Client: My target is a SnoaL-like domain-containing protein from Actinomycetes, possibly just one domain of it: MTTETVRSDHHHHHHHHHLAITTFVSRFFRSLDVGKIDEAWAREYFTEDVRERTPIGDSEGRDAVLRHTVEALGRFARTQHMATDVVSEVTEGGAAAVVSCNALMTHVHHDGTVFTVGGHCRTELRRTPDGWRIRDTAVEVIWTQGRPPAGVGGQAE

My starting binder is this nanobody: QLQLVESGGGLVQAGGSLRLSCTASGRIGFAGWFRQGPGKEREFVALIGSNNRITYYADSVKGRFTISRDNAKNTLYLQMNSLKSEDTAVYYCAASTGLATPEDFFDYWGKGTRVTVSS

Modelled complex:
């Protein structure tokens, strides 16, 4: 193994990308609950042309996703978003990935009562020079518990 | 009933800075700043969540304005830098105290503070 061949460890085999993808998903979910959610956050996690579909609305483009996220999360006193059962498939020779996970998304209202969503996330990632970014994501609700925020339709089971 | 009082408006030269404050009579949740220029409709300026971590800005003010809050004082701020003549407007703070907000996120509004940017 020469100096040049040692540096070939940047090649894009499956388990290297899978570890990076799982780390990215973990960082993203934690970022929803702690740290800044602003333009820098949006650039860190999303491509410019991202599409997002959620039960409370669809957004196209990084700026729209940022605004939607601020409006969705800013109404609560605090939140806890947890991803589990992360499954990823690297595609396009390492340029993209499809990721799915279960999500438990807990929201604390200002009066202390709790709204919880159990859901399934399906996400397409793109690899960029600065790391992985979300290009497409959808959240499908499986169940809810507690009082939803205003503007979220009728009770889901 | 929550009351909101803006202060800090005034006359400032283009390129200058100004800091607006909005003092609330009680706890505020989701909050923001809006403005209405002469002969224009009220427009969005900035939004802030329950603390200083979650913010969003209108394109016209990105990089120049900073929204923040001090929850111990029930006070919302808007730091305005690199002011331009098009920033001339009455600035309003808005807030929600509620558990759930209607599609319109803000139930309470201040009376506004005037900012005039001269060239």
């Amino acid at each position: 193994m020469t100096t040049e061949t040692v540096r070939s460890d940047h090649h894009h085999h499956h388990h290297h990308h899978h570890l990076a993808i799982t780390t990215f998903v973990s960082r993203f979910f934690r970022s929803l609950d702690v740290g800044k959610i602003d333009e820098a956050w949006a650039r860190e996690y999303f491509t410019e042309d991202v599409r997002e579909r959620t039960p409370i609305g669809d957004s196209e483009g990084r700026d729209a996703v940022l605004r939607h996220t601020v409006e969705a999360l800013g109404r609560f006193a605090r939140t806890q978003h947890m991803a589990t059962d992360v499954v990823s498939e690297v595609t396009e020779g390492g340029a993209a990935a499809v990721v799915s996970c279960n999500a438990l998304m807990t929201h604390v209202h200002h009066d202390g009562t709790v709204f919880t969503v159990g859901g399934h996330c399906r996400t397409e990632l793109r690899r960029t020079p600065d790391g992985w970014r979300i290009r497409d994501t959808a959240v499908e609700v499986i169940w809810t518990q507690g009082r939803p925020p205003a503007g979220v339709g009728g009770q889901a089971e | 009933q929550l009351q909101l009082v803006e202060s800090g408006g005034g006359l400032v030269q283009a390129g200058g800075s100004l800091r607006l404050s909005c003092t609330a009579s009680g706890r505020i949740g989701f909050a923001g700043w809006f403005r209405q220029g002469p002969g224009k409709e009220r427009e969005f300026v900035a939004l802030i969540g329950s603390n200083n971590r979650i913010t969003y800005y209108a394109d016209s003010v990105k990089g120049r304005f900073t929204i923040s809050r001090d929850n111990a004082k029930n006070t919302l701020y808007l730091q305005m830098n690199s002011l331009k003549s098009e920033d001339t407007a009455v600035y309003y703070c808005a807030a929600s105290t509620g558990l759930a907000t209607p599609e319109d996120f803000f139930d309470y509004w201040g009376k506004g503070t005037r900012v005039t940017v001269s060239s």

Where does it sit?

Consultant: On the target's helical stretch from D63 to G74, the adjoining R75 and F76, the segment from S31 to E39, and a loop around H110. Numbering runs sequentially along each chain, without an antibody scheme. All structures and binding effects here are computed predictions, not experimental measurements.

Client: Any binding benefit from G29A in the nanobody?

Consultant: None. It's a predicted liability. G29 only grazes the target's H110, and with alanine the binder cannot be placed reliably, so the contacts don't reveal the cause. The starting design remains the running best.

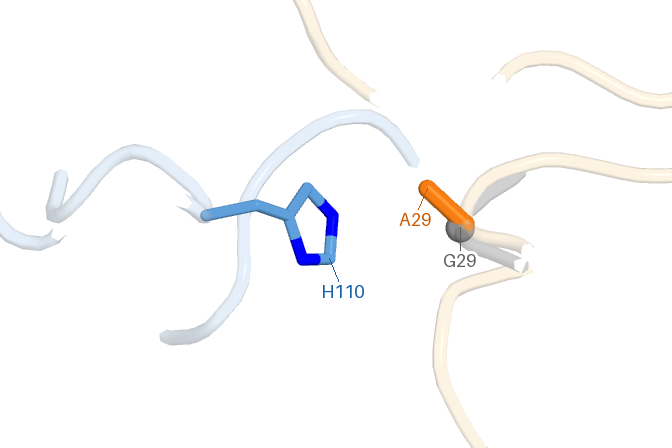
G29A near target H110, with the old side chain gray, the new one orange and target residues blue. Throughout, dashed lines are the polar contacts of just the one model drawn; the text follows the consensus of the predictions, so the two can differ.

Client: How would you classify the effect of P102S on binding: increased, decreased or unchanged?

Consultant: Essentially unchanged, as modelled. Proline brushes the target's A150, and serine brushes A150 and G151. The binder's L99 also loses contact with target R147, apparently at little cost. P102 stays.

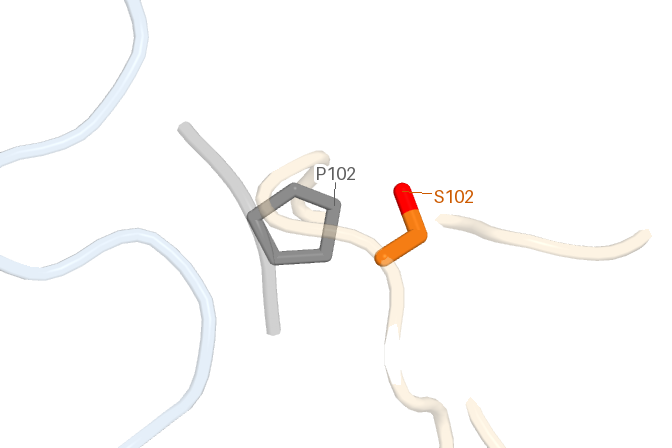
P102S, with the old binder laid onto the new pose and no target residue close enough to draw.

Client: Does the S96D variant represent an improvement in binding?

Consultant: Yes, a predicted improvement. Serine has no stable contact, whereas aspartate forms a salt bridge with the target's R75. The binder's F30 and F105 also gain packing and a backbone hydrogen bond, respectively, with that arginine, while L99 leaves target R147. Pairing the charges probably helps organize this patch. S96D is carried forward.

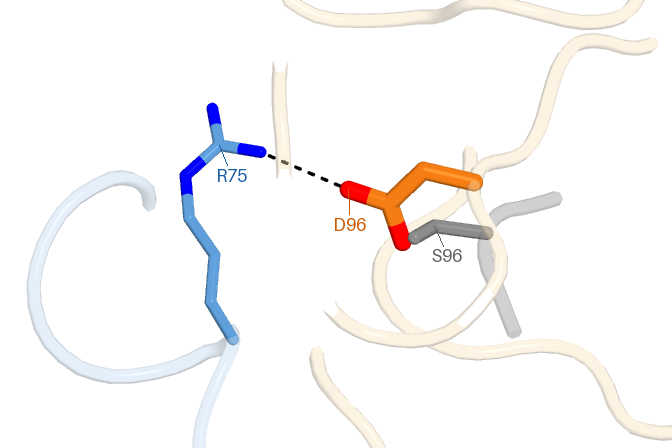
S96D beside target R75.

Client: Is the effect of R53E on affinity positive, negative or null?

Consultant: Strongly negative, by prediction. R53 hydrogen-bonds to the backbone of target L32 and G35, lies against D33, V34 and G35, and pairs main chains with I37. Glutamate yields no dependable placement, plausibly because its side chain cannot donate hydrogen bonds to backbone carbonyls. R53 stays.

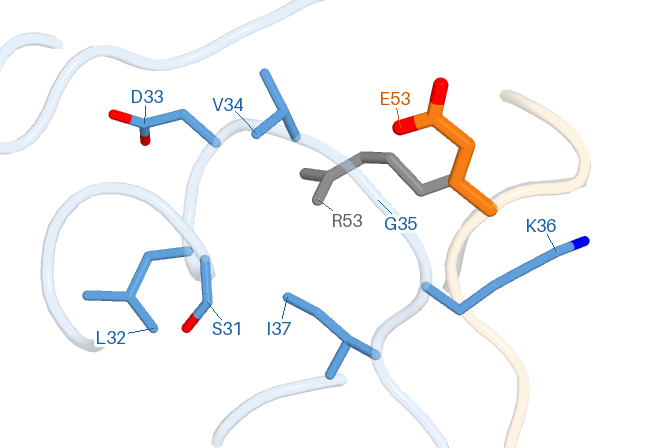
R53E laid onto the earlier design's pose, with target residues S31 through I37.

Client: Any binding benefit from R53F?

Consultant: None. It's a large predicted liability, again without a trustworthy pose. Phenylalanine offers bulk but none of arginine's side-chain hydrogen bonds, which suggests that glutamate's problem goes beyond its negative charge. The running best keeps arginine.

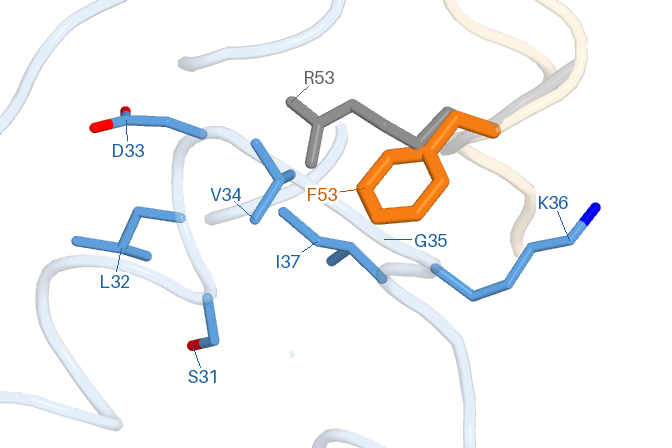
R53F laid onto the earlier design's pose, with target residues S31 through I37.

Client: Is binding increased, decreased or unchanged with I54V?

Consultant: Predicted to be about unchanged. Isoleucine rests against the target's I37, V70 and L73. The shorter valine keeps I37 and V70, so reaching L73 seems dispensable. With no clear gain, I54 stays.

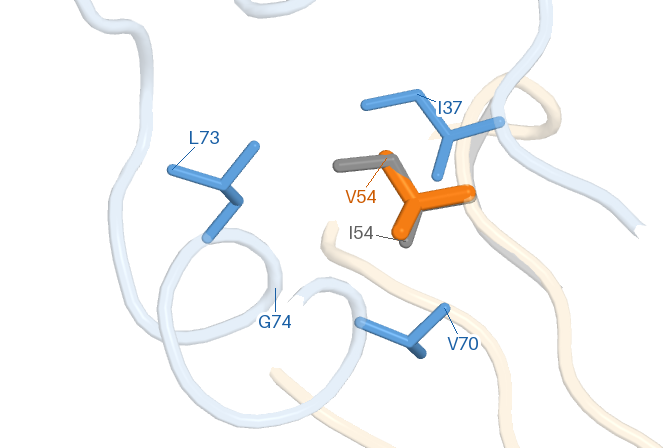
I54V among target I37, V70, L73 and G74.

Client: Does the D96T design improve binding?

Consultant: No, a large predicted regression. Threonine cannot replace aspartate's salt bridge to target R75, and the binder's position becomes uncertain. Lost charge is probably only part of the reason, since the starting design has a defined interface with neutral serine. Threonine's branching may also fit poorly. D96 stays.

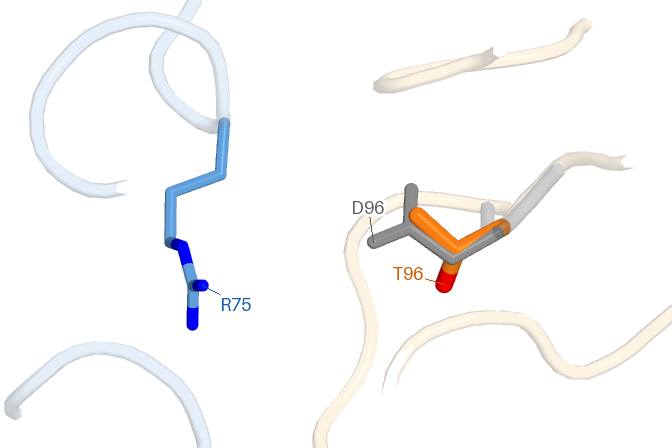
D96T beside target R75.

Client: Is F30L positive, negative or null for affinity?

Consultant: Positive, as computed. Phenylalanine lies across the target's V70, E71, G74 and R75. Leucine keeps just G74 and R75, while the binder's L47 gains packing against target V70. A smaller hydrophobic side chain may let the surfaces settle together better. F30L joins S96D in the running best.

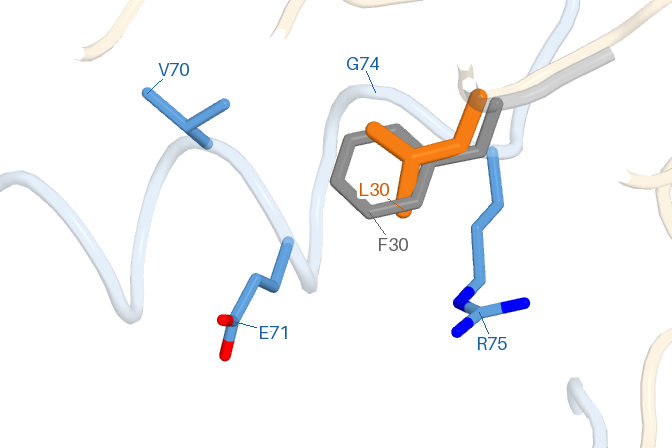
F30L against target V70, E71, G74 and R75.

Client: Any binding benefit from L47N?

Consultant: None. It's expected to be a serious liability. Leucine sits against the target's V70 and E71, whereas asparagine gives no reliable complex. A polar amide probably makes a poor partner for the valine's nonpolar surface. L47 stays.

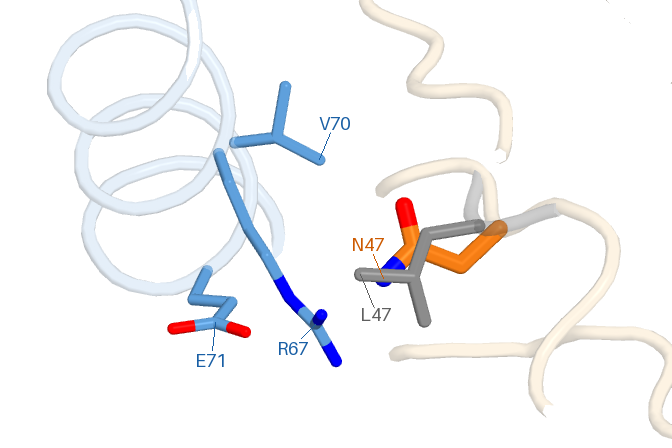
L47N laid onto the earlier design's pose, with target R67, V70 and E71.

Client: How would you classify binding with L30I?

Consultant: Decreased, in the prediction. Both side chains meet the target's G74 and R75, so the contacts don't explain the difference. Isoleucine branches closer to the backbone, which might make it harder to accommodate. L30 stays.

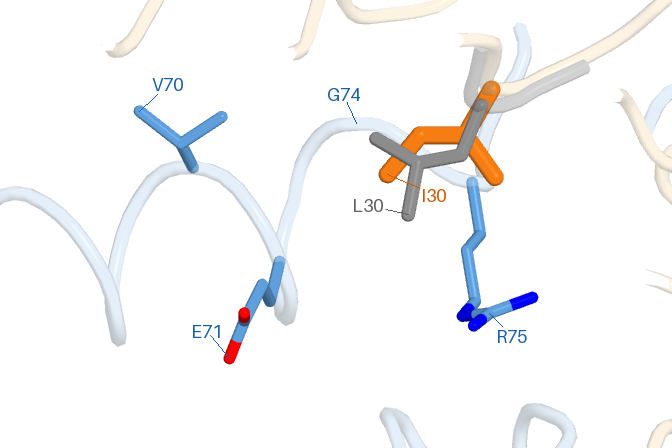
L30I against target V70, E71, G74 and R75.

Client: Does R27L represent an improvement?

Consultant: No; predicted binding is neither better nor worse. Arginine and leucine both lean on the target's H110, suggesting that this contact doesn't need a positive charge. The running best keeps R27.

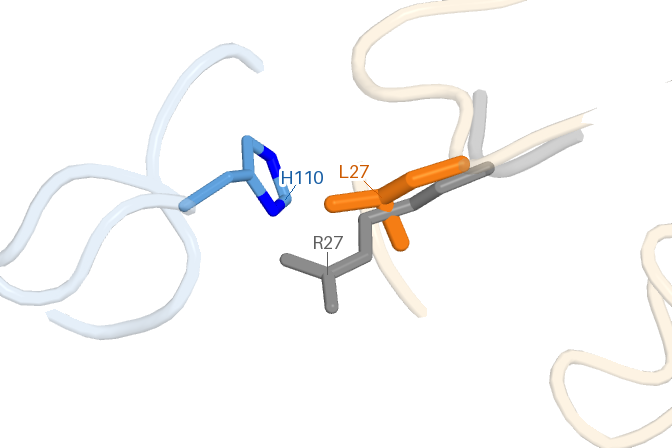
R27L beside target H110.

Client: On the current running best, is G29A positive, negative or null for affinity?

Consultant: Positive, as modelled. Glycine only skims the target's G74 and H110, while alanine packs against R75. The same mutation hurts the starting design, but S96D and F30L are now present. They may position the binder so that the added methyl fits, though these designs don't separate their roles. G29A is carried forward.

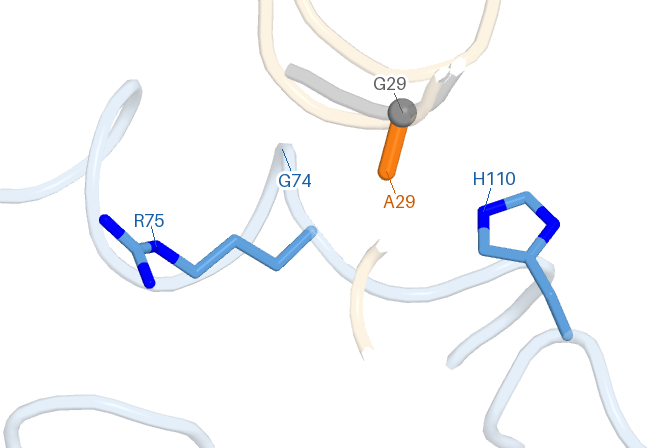
G29A with target G74, R75 and H110.

Client: Any binding benefit from N52Y?

Consultant: None. It's a major predicted liability. Asparagine makes glancing contact with the target's K36, and tyrosine finds no lasting partner, although the binder's R53 now reaches K36. Those small shifts don't account for so large a drop; perhaps the ring disturbs the binder's loop. N52 stays.

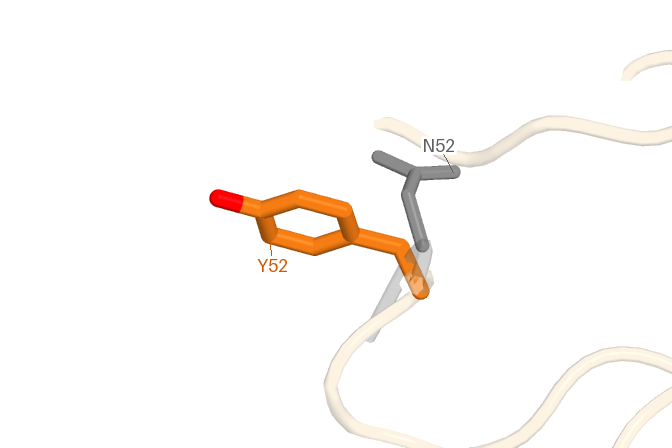
N52Y, with no target residue close enough to draw.

Client: Does L30E leave binding increased, decreased or unchanged?

Consultant: Sharply decreased, by prediction. Leucine now packs against the target's E71, G74 and R75. Glutamate hardly reaches those residues or V70, and the binder's L47 loses its contact with E71. An acid here probably pays for shedding water and may be repelled by E71. L30 stays.

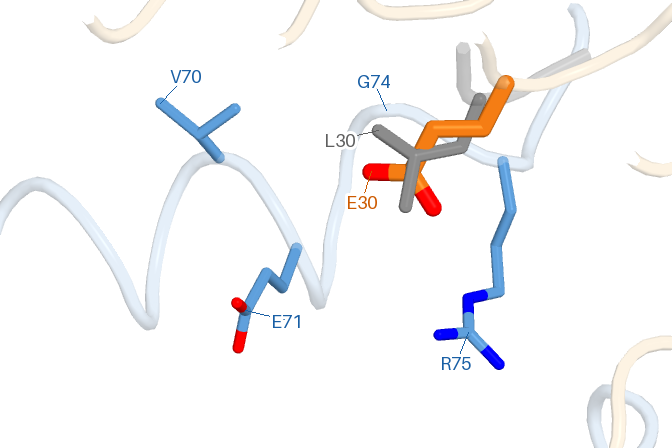
L30E near target V70, E71, G74 and R75.

Client: Is the S50E design an improvement in binding?

Consultant: No, a computed regression. Serine's hydroxyl hydrogen-bonds to the backbone of target G74 and F76, and to H110. Glutamate keeps a bond to H110 and the main-chain pairing with G74, and adds packing against A77 and H110, but loses the side-chain bonds to the backbone. Those seem to matter more, so S50 stays.

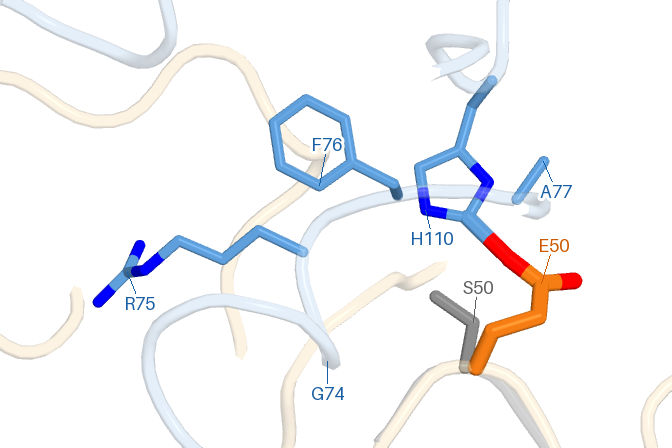
S50E with target G74, R75, F76, A77 and H110.

Client: Is the effect of R27I on affinity positive, negative or null?

Consultant: Predicted to be roughly null. Arginine rests on the target's H110, while isoleucine scarcely meets it, so that contact probably contributes little. The running best is unchanged.

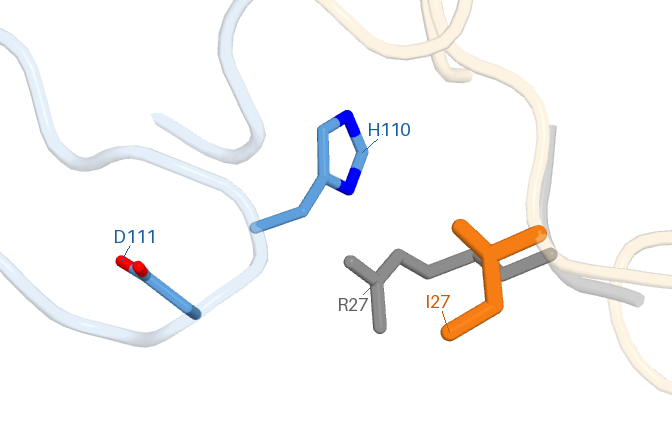
R27I near target H110 and D111.

Client: Any binding benefit from L30Q?

Consultant: None. It's modelled as a severe liability. Glutamine keeps leucine's packing against target G74 and R75, though not E71, and hydrogen-bonds to the backbone of V70. The binder's A29 and R53 gain packing against target H110 and I37, respectively, but its S50 loses side-chain bonds to target G74 and H110. A polar group here may shift the binder and spoil more useful bonds nearby. L30 stays.

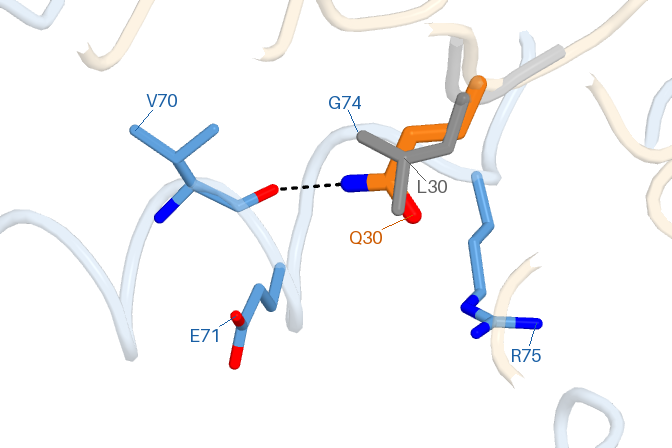
L30Q against target V70, E71, G74 and R75.

Client: Which design is best overall?

Consultant: The one combining G29A, F30L and S96D. It has a confidently modelled interface and is predicted to bind far better than the start. Its sequence is: QLQLVESGGGLVQAGGSLRLSCTASGRIALAGWFRQGPGKEREFVALIGSNNRITYYADSVKGRFTISRDNAKNTLYLQMNSLKSEDTAVYYCAADTGLATPEDFFDYWGKGTRVTVSS

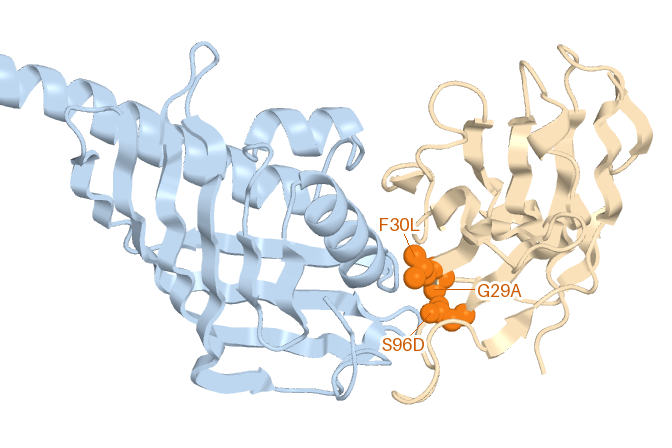
The final complex, with the target pale blue, the binder pale orange and side chains that differ from the start as orange spheres.

Client: What does this target want from a binder?

Consultant: The predictions favor surrounding the target's R75 with an aspartate at binder position 96, a leucine at 30 and, once those are present, an alanine at 29. Position 30 is selective for shape as well as hydrophobicity: phenylalanine and isoleucine trail leucine, and glutamate and glutamine trail it badly.

They also favor side chains that hydrogen-bond to the target's backbone, namely arginine at 53 for S31 through G35 and serine at 50 for G74 and F76. Around target V70, they prefer nonpolar cover, with leucine at 47 and either isoleucine or valine at 54. The binder's F44, T55, Y56, K62 and F105 also contact the target, but no mutation tests their importance.

Binder positions 27 and 102 tolerate the substitutions tried. For predicted binding, avoid asparagine at 47, glutamate at 50, tyrosine at 52, glutamate or phenylalanine at 53, and threonine at 96.